# Two helices on the surface of a polyprenyl synthetase

The surface that concerns us was a long, mostly hydrophobic patch on a polyprenyl synthetase from an Acidobacteriota bacterium. Its helices offered small alanine and glycine residues alongside larger aliphatic and aromatic side chains, with charged groups toward either end. Across it lay a minibinder of 64 residues with two helices.

The target sequence: MKFGEATAILAGDALQTLAFQTIAEDERLASELRVKLIAEVARAAATPEGMVAGQALDLAAESRDVNGDELERIHHQKTGALICAAARCGAMIAGTNDAEFAAVTDYAINLGLLFQITDDLLDVTATAEDLGKTPGKDARARKATFPALYGIDATRKTLAAVHRTTCDALERIETSTQLLRSIADFIMQREA

The starting binder: MSKKQLIILIAHLIYQIIIAIINDDDDDDDDSDDEKRRKKLLEELKEEVDEELKENGIDLEFVV

This is the structural model for those sequences.
């Protein structure tokens, strides 16, 4: 329970410090493991590779034009870091080997991108509806998103490619990964 | 714990992150048909997660 609780707290932006305390105080975990878990959580939250950096880049992108490579980096850091931390923490608790650890990491990074691209497409649909109802909202629809940079059709093609890449990572795990595939499929279906 | 059980546990942790992110966004008071469809999809995924945990003997409350 405590591990899942700490992971859920991390998904909320405001509770990173509570996650560190929860992990550090969990006497059911070996002290060495607690240190490793705290390091993973901190890396996922911290600059330059973590969620804080991704959120800062996302905010900075709202004030300027960004290219496609920058947008992919922002999405990876913003969402992928959280999912990657959960996957890597689970793998550490489980004691996975290096190859499985890498495969799980690759899956998690691409799943995060998949989720963010899907969110971008859902936002475009909601924004278009709102523009029809609320005058003046078009000035605030300048978020740096995949549809804004590439258009909706190209974004859907990218979504399909990222889904394939996400699922390809699972082929490097030598047991059933059906639930992990179901999660990737769920994310895709949210936009449909 | 078997390798299969370990992968299912990892999937469960990722699932928890995803629902936490989705729930953070759900304070928009959106009762549209699209939101109802997405809630149905989430419930279906939850059922699959619960079934896999049960079928593989994973009890998250007693993992010590």
């Amino acid at each position: 329970m405590k591990f899942g609780e700490a992971t859920a707290i991390l998904a909320g932006d405001a509770l990173q410090t509570l996650a560190f305390q929860t992990i550090a105080e969990d006497e059911r975990l070996a002290s060495e493991l607690r240190v490793k878990l705290i390091a993973e959580v901190a890396r996922a939250a911290a600059t330059p590779e973590g969620m804080v950096a991704g959120q800062a880049l996302d905010l900075a992108a709202e004030s300027r034009d960004v290219n496609g490579d920058e947008l992919e980096r922002i999405h990876h850091q913003k969402t992928g870091a959280l999912i990657c931390a959960a996957a890597r923490c689970g793998a550490m608790i489980a004691g996975t080997n290096d190859a499985e650890f890498a495969a799980v990491t690759d899956y998690a990074i691409n799943l995060g991108l998949l989720f963010q691209i899907t969110d971008d497409l859902l936002d475009v649909t909601a924004t278009a509806e709102d523009l029809g109802k609320t005058p003046g909202k078009d000035a605030r629809a300048r978020k740096a998103t995949f549809p804004a940079l590439y258009g909706i059709d190209a974004t859907r093609k990218t979504l399909a490619a990222v889904h394939r890449t996400t699922c390809d990572a699972l082929e490097r795990i030598e047991t059933s990964t059906q639930l992990l595939r179901s999660i990737a499929d769920f994310i895709m279906q949210r936009e449909a | 714990m078997s390798k299969k059980q370990l992968i299912i546990l990892i999937a469960h942790l990722i699932y928890q992150i995803i629902i936490a992110i989705i729930n953070d966004d759900d304070d928009d008071d959106d009762d549209s048909d699209d939101e109802k469809r997405r809630k149905k999809l989430l419930e279906e995924l939850k059922e699959e997660v619960d079934e896999e945990l049960k079928e593989n003997g994973i009890d998250l409350e007693f993992v010590v």

A script chose the substitutions, and each candidate was compared with the working design, meaning the best one so far. Every structure and every shift in binding that follows came from computation, not from experiment.

## 1. I14T and L41D

The first candidate carried I14T and L41D, and it ranked far worse. In the binder's first helix, Ile14 had rested against the target's Ala87, Tyr107 and Ile183; in the second, Leu41 had met target Phe186 and Gln189. The variant could not be placed reliably, plausibly because both hydrophobic contacts had turned polar.

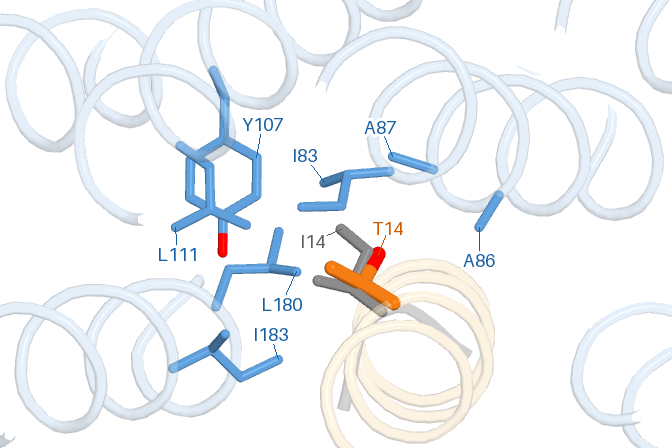
I14T near target Ala87, Tyr107 and Ile183, with the old side chain gray, the new one orange and target residues blue. Here and below, any dashes link polar atoms that lie close in one sampled model; some don't hold up in repeat predictions, and the text doesn't count them.

## 2. I10N, I22D and E48Y

Together, I10N, I22D and E48Y brought a large predicted loss. Binder Ile10 had covered target Ala87, Gly90, Ala91 and Val104, while binder Ile22 had reached target Phe115, Phe186 and Arg190. Polar replacements probably suited these surfaces poorly, but no dependable arrangement emerged for us to inspect.

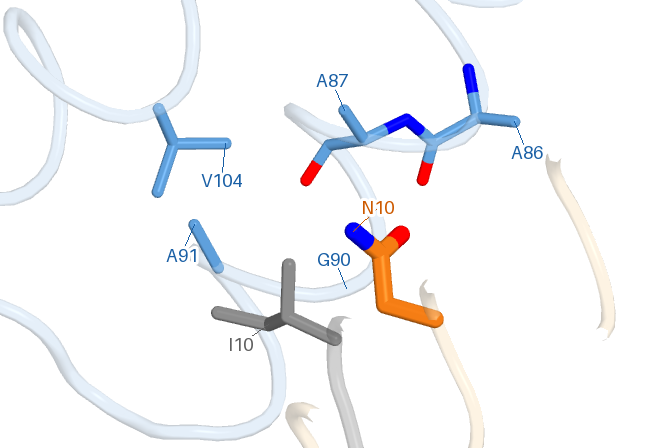
I10N beside target Ala87, Gly90, Ala91 and Val104.

## 3. K4T, R37L and E61Y

With K4T, R37L and E61Y, the modelled interaction got much weaker, and the binder's placement became uncertain. Its Arg37 had hydrogen-bonded to the backbone of target Gln189 and Arg190, which a leucine side chain cannot do. The other two positions had made little contact, so the arginine was the leading suspect.

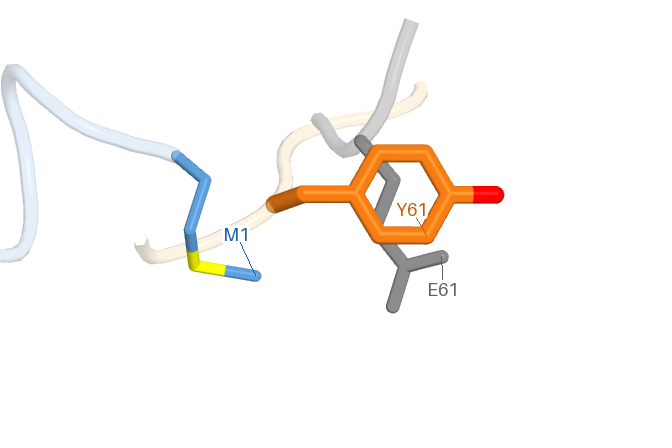
E61Y near target Met1, with the variant overlaid on the earlier pose.

## 4. L6R and Y15F

The pair L6R and Y15F ranked better and entered the working design. Binder Leu6, early in the first helix, had touched target Ala94. Arginine kept that contact, reached target Gly95 and Thr96, and took over from binder Lys3 in a salt bridge to target Glu100. Position 15 only grazed target Ile183 with either ring. That made arginine the likelier contributor, although it was never tested alone.

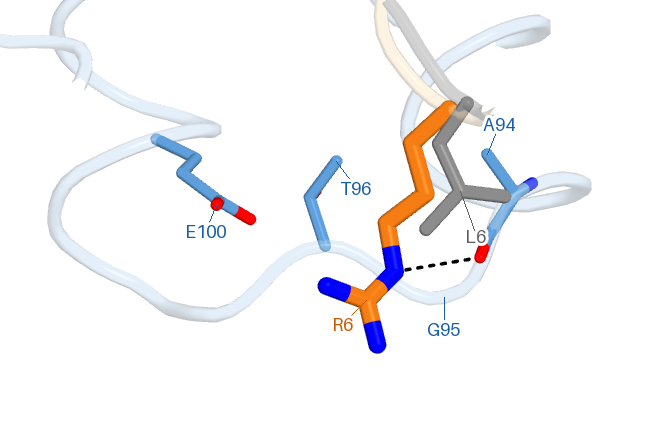
L6R with target Ala94, Gly95, Thr96 and Glu100.

## 5. L13M and L41N

Next came L13M with L41N, a predicted loss. Binder Met13 made firmer contact with target Phe3 and Gly90. On the second helix, however, Asn41 kept target Phe186 but let go of Gln189, and binder Arg37 lost its bond to the target's Arg190 backbone. The cost may have arisen there.

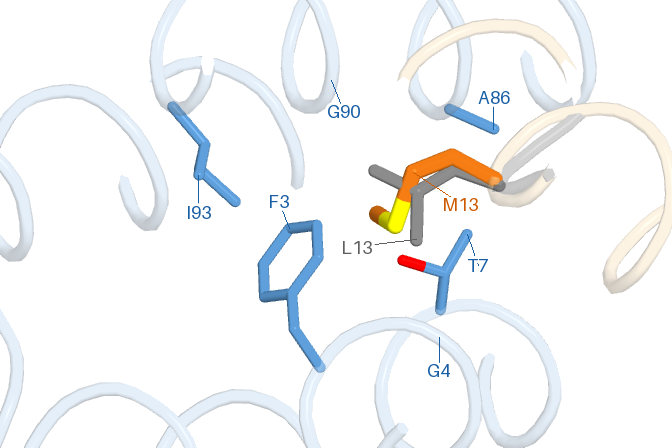
L13M among target Phe3, Ala86, Gly90 and Ile93.

## 6. L13I, I17L and E48A

Combining L13I, I17L and E48A left the ranking about level, so the working design stayed. Binder Leu17 added contacts with target Thr7 and Ala11, while binder Ala48 gave up the glutamate's hydrogen bond to target Ser182. Either the changes offset one another or none mattered much.

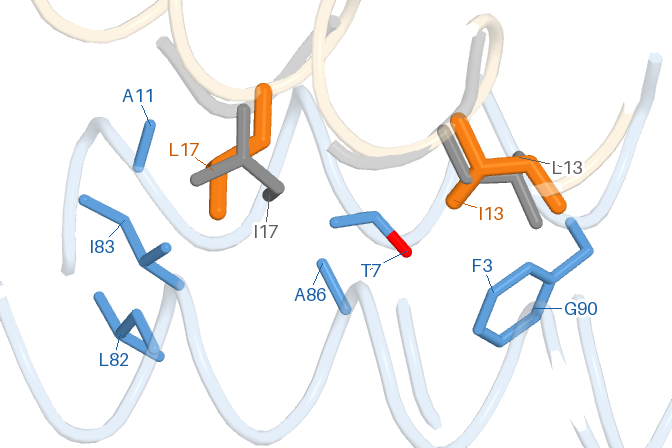
I17L and L13I near target Phe3, Thr7, Leu82 and Ala86.

## 7. R6M, Q16Y and L60E

The candidate with R6M, Q16Y and L60E was expected to be a much weaker binder. Its Met6 still touched target Ala94 and Thr96 but had no charge to offer Glu100, which paired with binder Lys3 again. Positions 16 and 60 had little contact before or after, so the missing arginine seemed the likeliest cause.

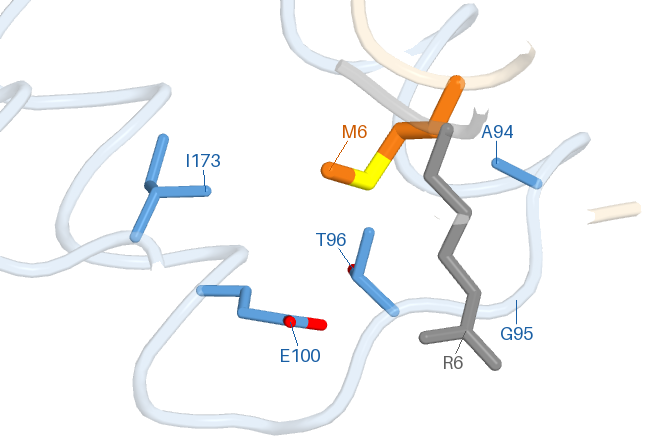
R6M beside target Ala94, Thr96 and Glu100.

## 8. M1E and A11N

A large predicted loss followed M1E and A11N, and the complex could not be modelled with confidence. Binder Ala11 had nestled against target Leu179 and Leu180, where a larger, polar asparagine probably fitted badly. The binder's Met1 had also touched target Ala94, so either substitution could have contributed.

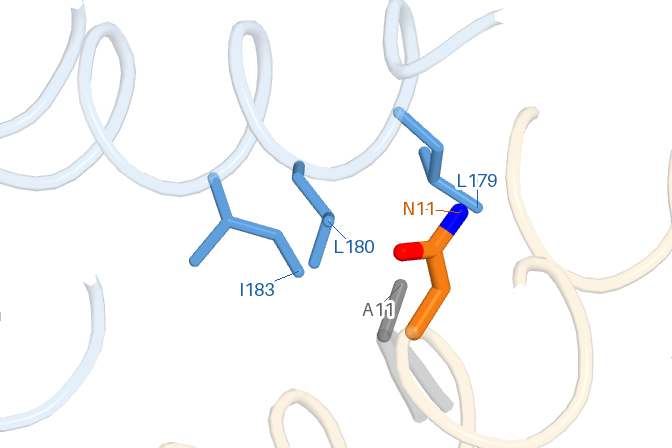
A11N facing target Leu179, Leu180 and Ile183.

## 9. L9R and I14N

After L9R and I14N, the design ranked far worse. Binder Arg9 abandoned the leucine's contact with target Ala94, and binder Asn14 kept target Ala87 but lost Tyr107. As in the first candidate, a polar residue at position 14 accompanied a steep drop, suggesting that this site favored hydrocarbon.

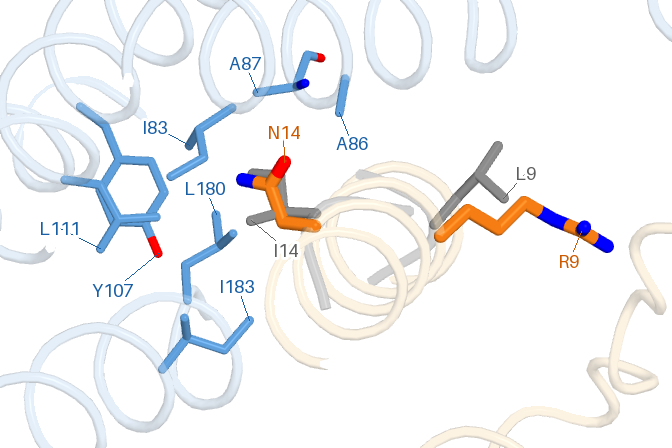
I14N and L9R, with target Ala87, Tyr107 and Ile183.

## 10. I21A, I22V and L42F

The set I21A, I22V and L42F made the modelled interaction much weaker. Binder Ala21 no longer reached target Ile83, and binder Val22 lost target Phe186 while only brushing Phe115 and Arg190. Position 42 kept its contact. The new residues were all nonpolar, so shorter reach late in the first helix was a plausible explanation.

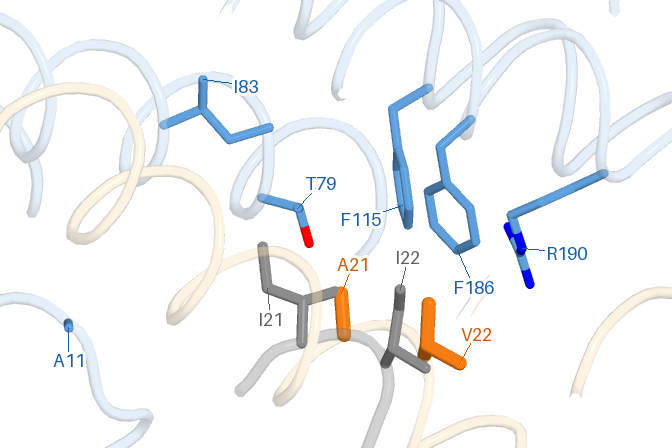
I21A and I22V near target Ile83, Phe115, Phe186 and Arg190.

## 11. R6Y, I22W and V64D

This candidate joined R6Y, I22W and V64D, and ranked far worse. Binder Tyr6 could not keep the salt bridge to target Glu100, and binder Trp22 lost target Phe115 despite its size. At the binder's tail, Asp64 left target Arg28 and Leu29. With losses in separate regions, no single cause stood out.

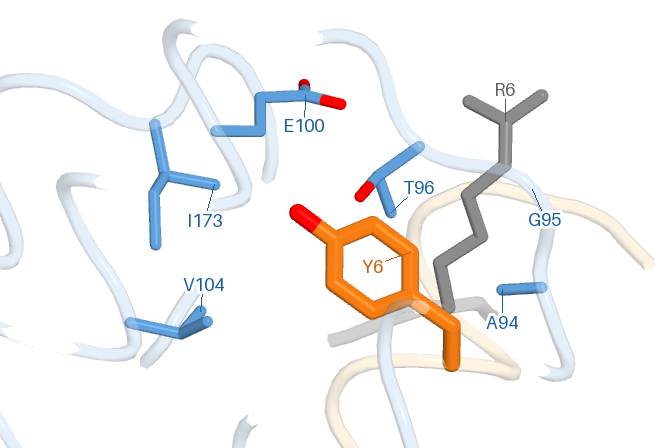
R6Y alongside target Ala94, Thr96 and Glu100.

## 12. I17F and L41W

Two aromatic substitutions, I17F and L41W, produced a large predicted loss. Binder Phe17 retained target Leu82 and Ile83 but lost Ala86. Binder Trp41 kept the leucine's partners, yet its neighbor Arg37 lost its bonds to the target backbone. The bulky rings may have disturbed how the helices sat.

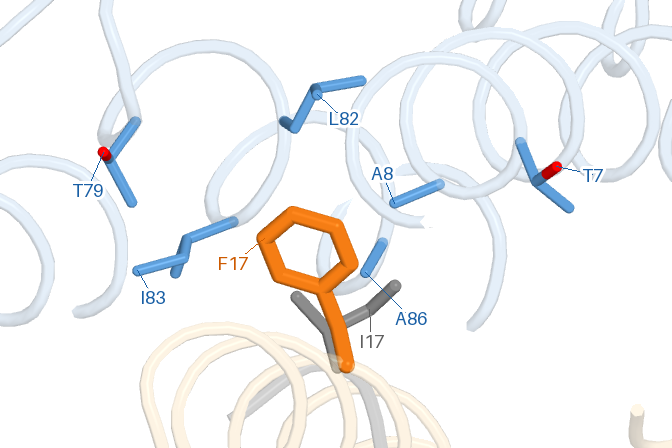
I17F against target Leu82, Ile83 and Ala86.

## 13. K3G, R38Y and V64L

With K3G, R38Y and V64L, we again had a candidate expected to bind much more weakly. Binder Tyr38 looked attractive locally, replacing a like-charge encounter with target Arg190 by a hydrogen bond. But binder Ile22 and Arg37 both lost their hold on that arginine, and contacts at positions 3 and 64 faded, perhaps outweighing any benefit.

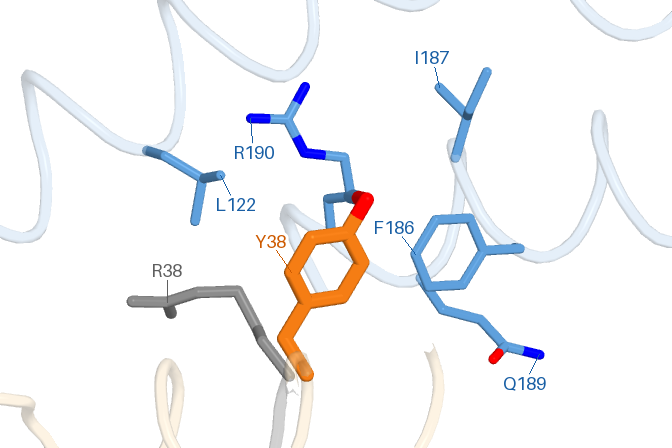
R38Y near target Phe186, Gln189 and Arg190.

## 14. I14P, L45K and E48R

The combination of I14P, L45K and E48R ranked far worse and gave no trustworthy placement. Proline lacks the backbone hydrogen that a helix uses for bonding, so it may have distorted the first helix. Lysine also introduced charge where binder Leu45 had lain against target Ser182, Ile183 and Phe186.

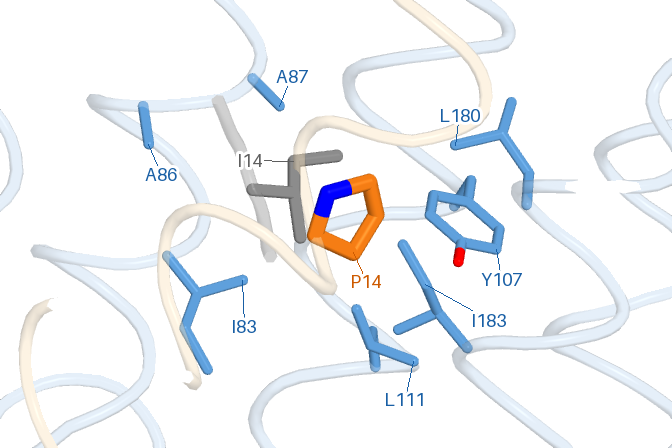
I14P overlaid on the earlier pose, near target Ala87, Tyr107 and Ile183.

## 15. L13M, I17M and L42M

Three methionines, L13M, I17M and L42M, gave a predicted gain and were carried into the working design. Where binder Leu13 had only skimmed the surface, Met13 settled against target Cys89, Gly90 and Ile93. Positions 17 and 42 kept their partners, while binder Ile14 gained target Ile183 and binder Ile18 gained target Ile83.

Flexible, unbranched side chains may have allowed a closer fit. Recall, though, that L13M ranked worse when paired with L41N, so the credit belonged to the set.

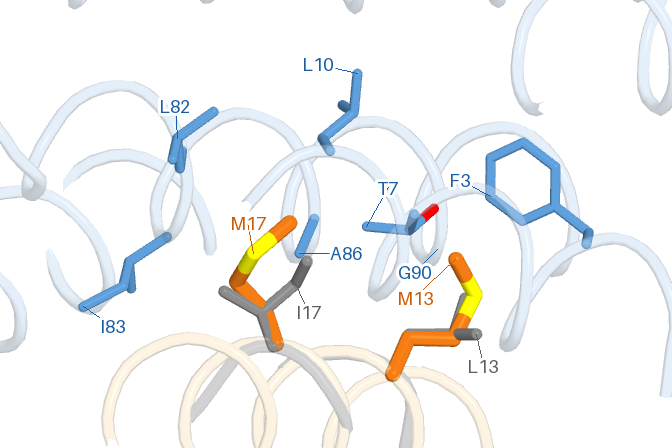
I17M and L13M among target Leu82, Ile83, Ala86 and Gly90.

## 16. I14P, I22V and E48D

Under I14P, I22V and E48D, the modelled interaction got far weaker. No reliable complex was available to explain why. Proline again threatened the first helix, and valine shortened a side chain that had spanned target Phe115, Phe186 and Arg190.

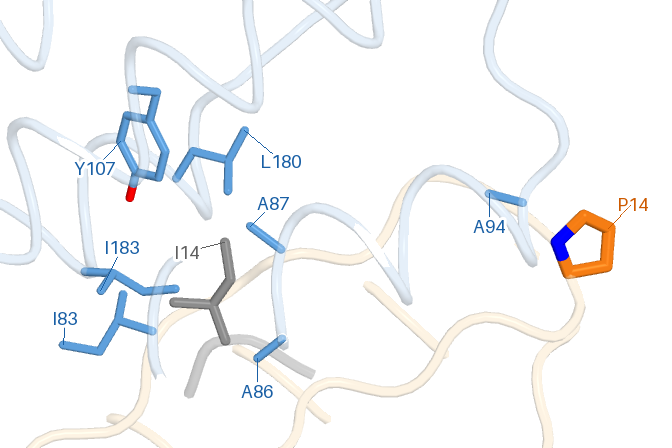
I14P superimposed on the earlier pose, with target Ala87, Tyr107 and Ile183.

## 17. A20D and F62V

The substitutions A20D and F62V made essentially no predicted difference and were not kept. Binder position 20 had no lasting target contact either way, which probably explained its tolerance of charge. Binder Val62 lost target Arg28, and binder Glu48 lost its hydrogen bond to target Ser182, hinting that both interactions were dispensable.

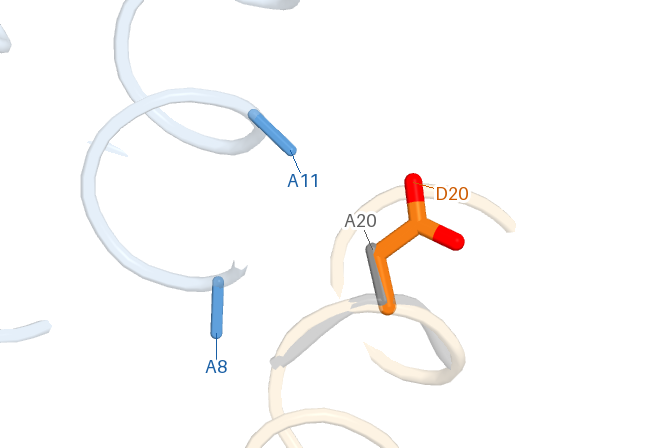
A20D with target Ala8 and Ala11.

## 18. I7V, R38Y and L60Y

The candidate bearing I7V, R38Y and L60Y ranked far worse. Binder Val7 kept target Thr177 and Leu180 but fell short of Ile173. Both tyrosines made new contacts, yet binder Ile22 lost target Arg190, as it had with the earlier R38Y. The contacts alone did not settle which substitution was responsible.

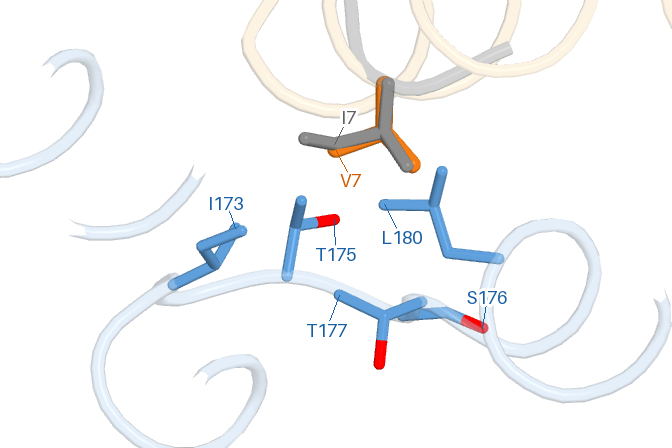
I7V beside target Ile173, Thr177 and Leu180.

## What the predictions favored

The best design was candidate 15, which carried L6R, L13M, Y15F, I17M and L42M. It ranked far better than the start, and its interface was predicted with confidence.

The final sequence: MSKKQRIILIAHMIFQMIIAIINDDDDDDDDSDDEKRRKKLMEELKEEVDEELKENGIDLEFVV

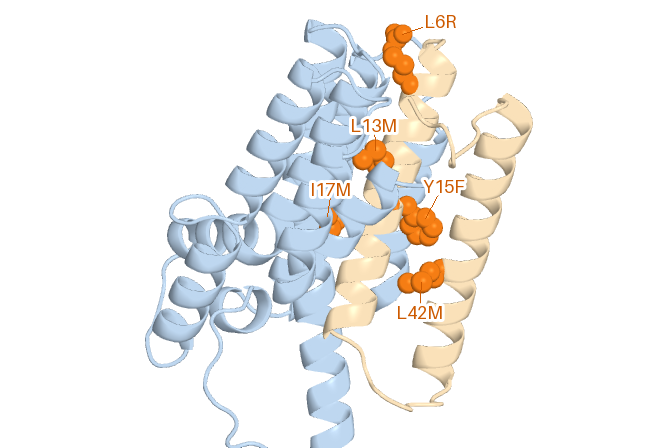
The final complex, with the target pale blue, the binder pale orange and side chains that differ from the start as orange spheres.

Because substitutions always came in groups, our lessons about single positions remained inferences. The predictions favored an aliphatic face on the binder's first helix: isoleucines at 7, 10, 14, 21 and 22, a small alanine at 11, and flexible methionines at 13 and 17. On the second helix, they favored Leu41, Met42 and Leu45 gathered around the target's Phe186.

At the ends of that face, they favored binder arginines, with Arg6 pairing with target Glu100 and Arg37 bonding to the backbone of target Gln189 and Arg190. They argued against polar residues in the hydrophobic contacts, proline at 14, shorter side chains at 7, 21 and 22, and aromatic rings at 6, 17, 22, 38 and 41. Overall, the models preferred a close-fitting nonpolar surface on intact helices, secured by polar contacts at either end.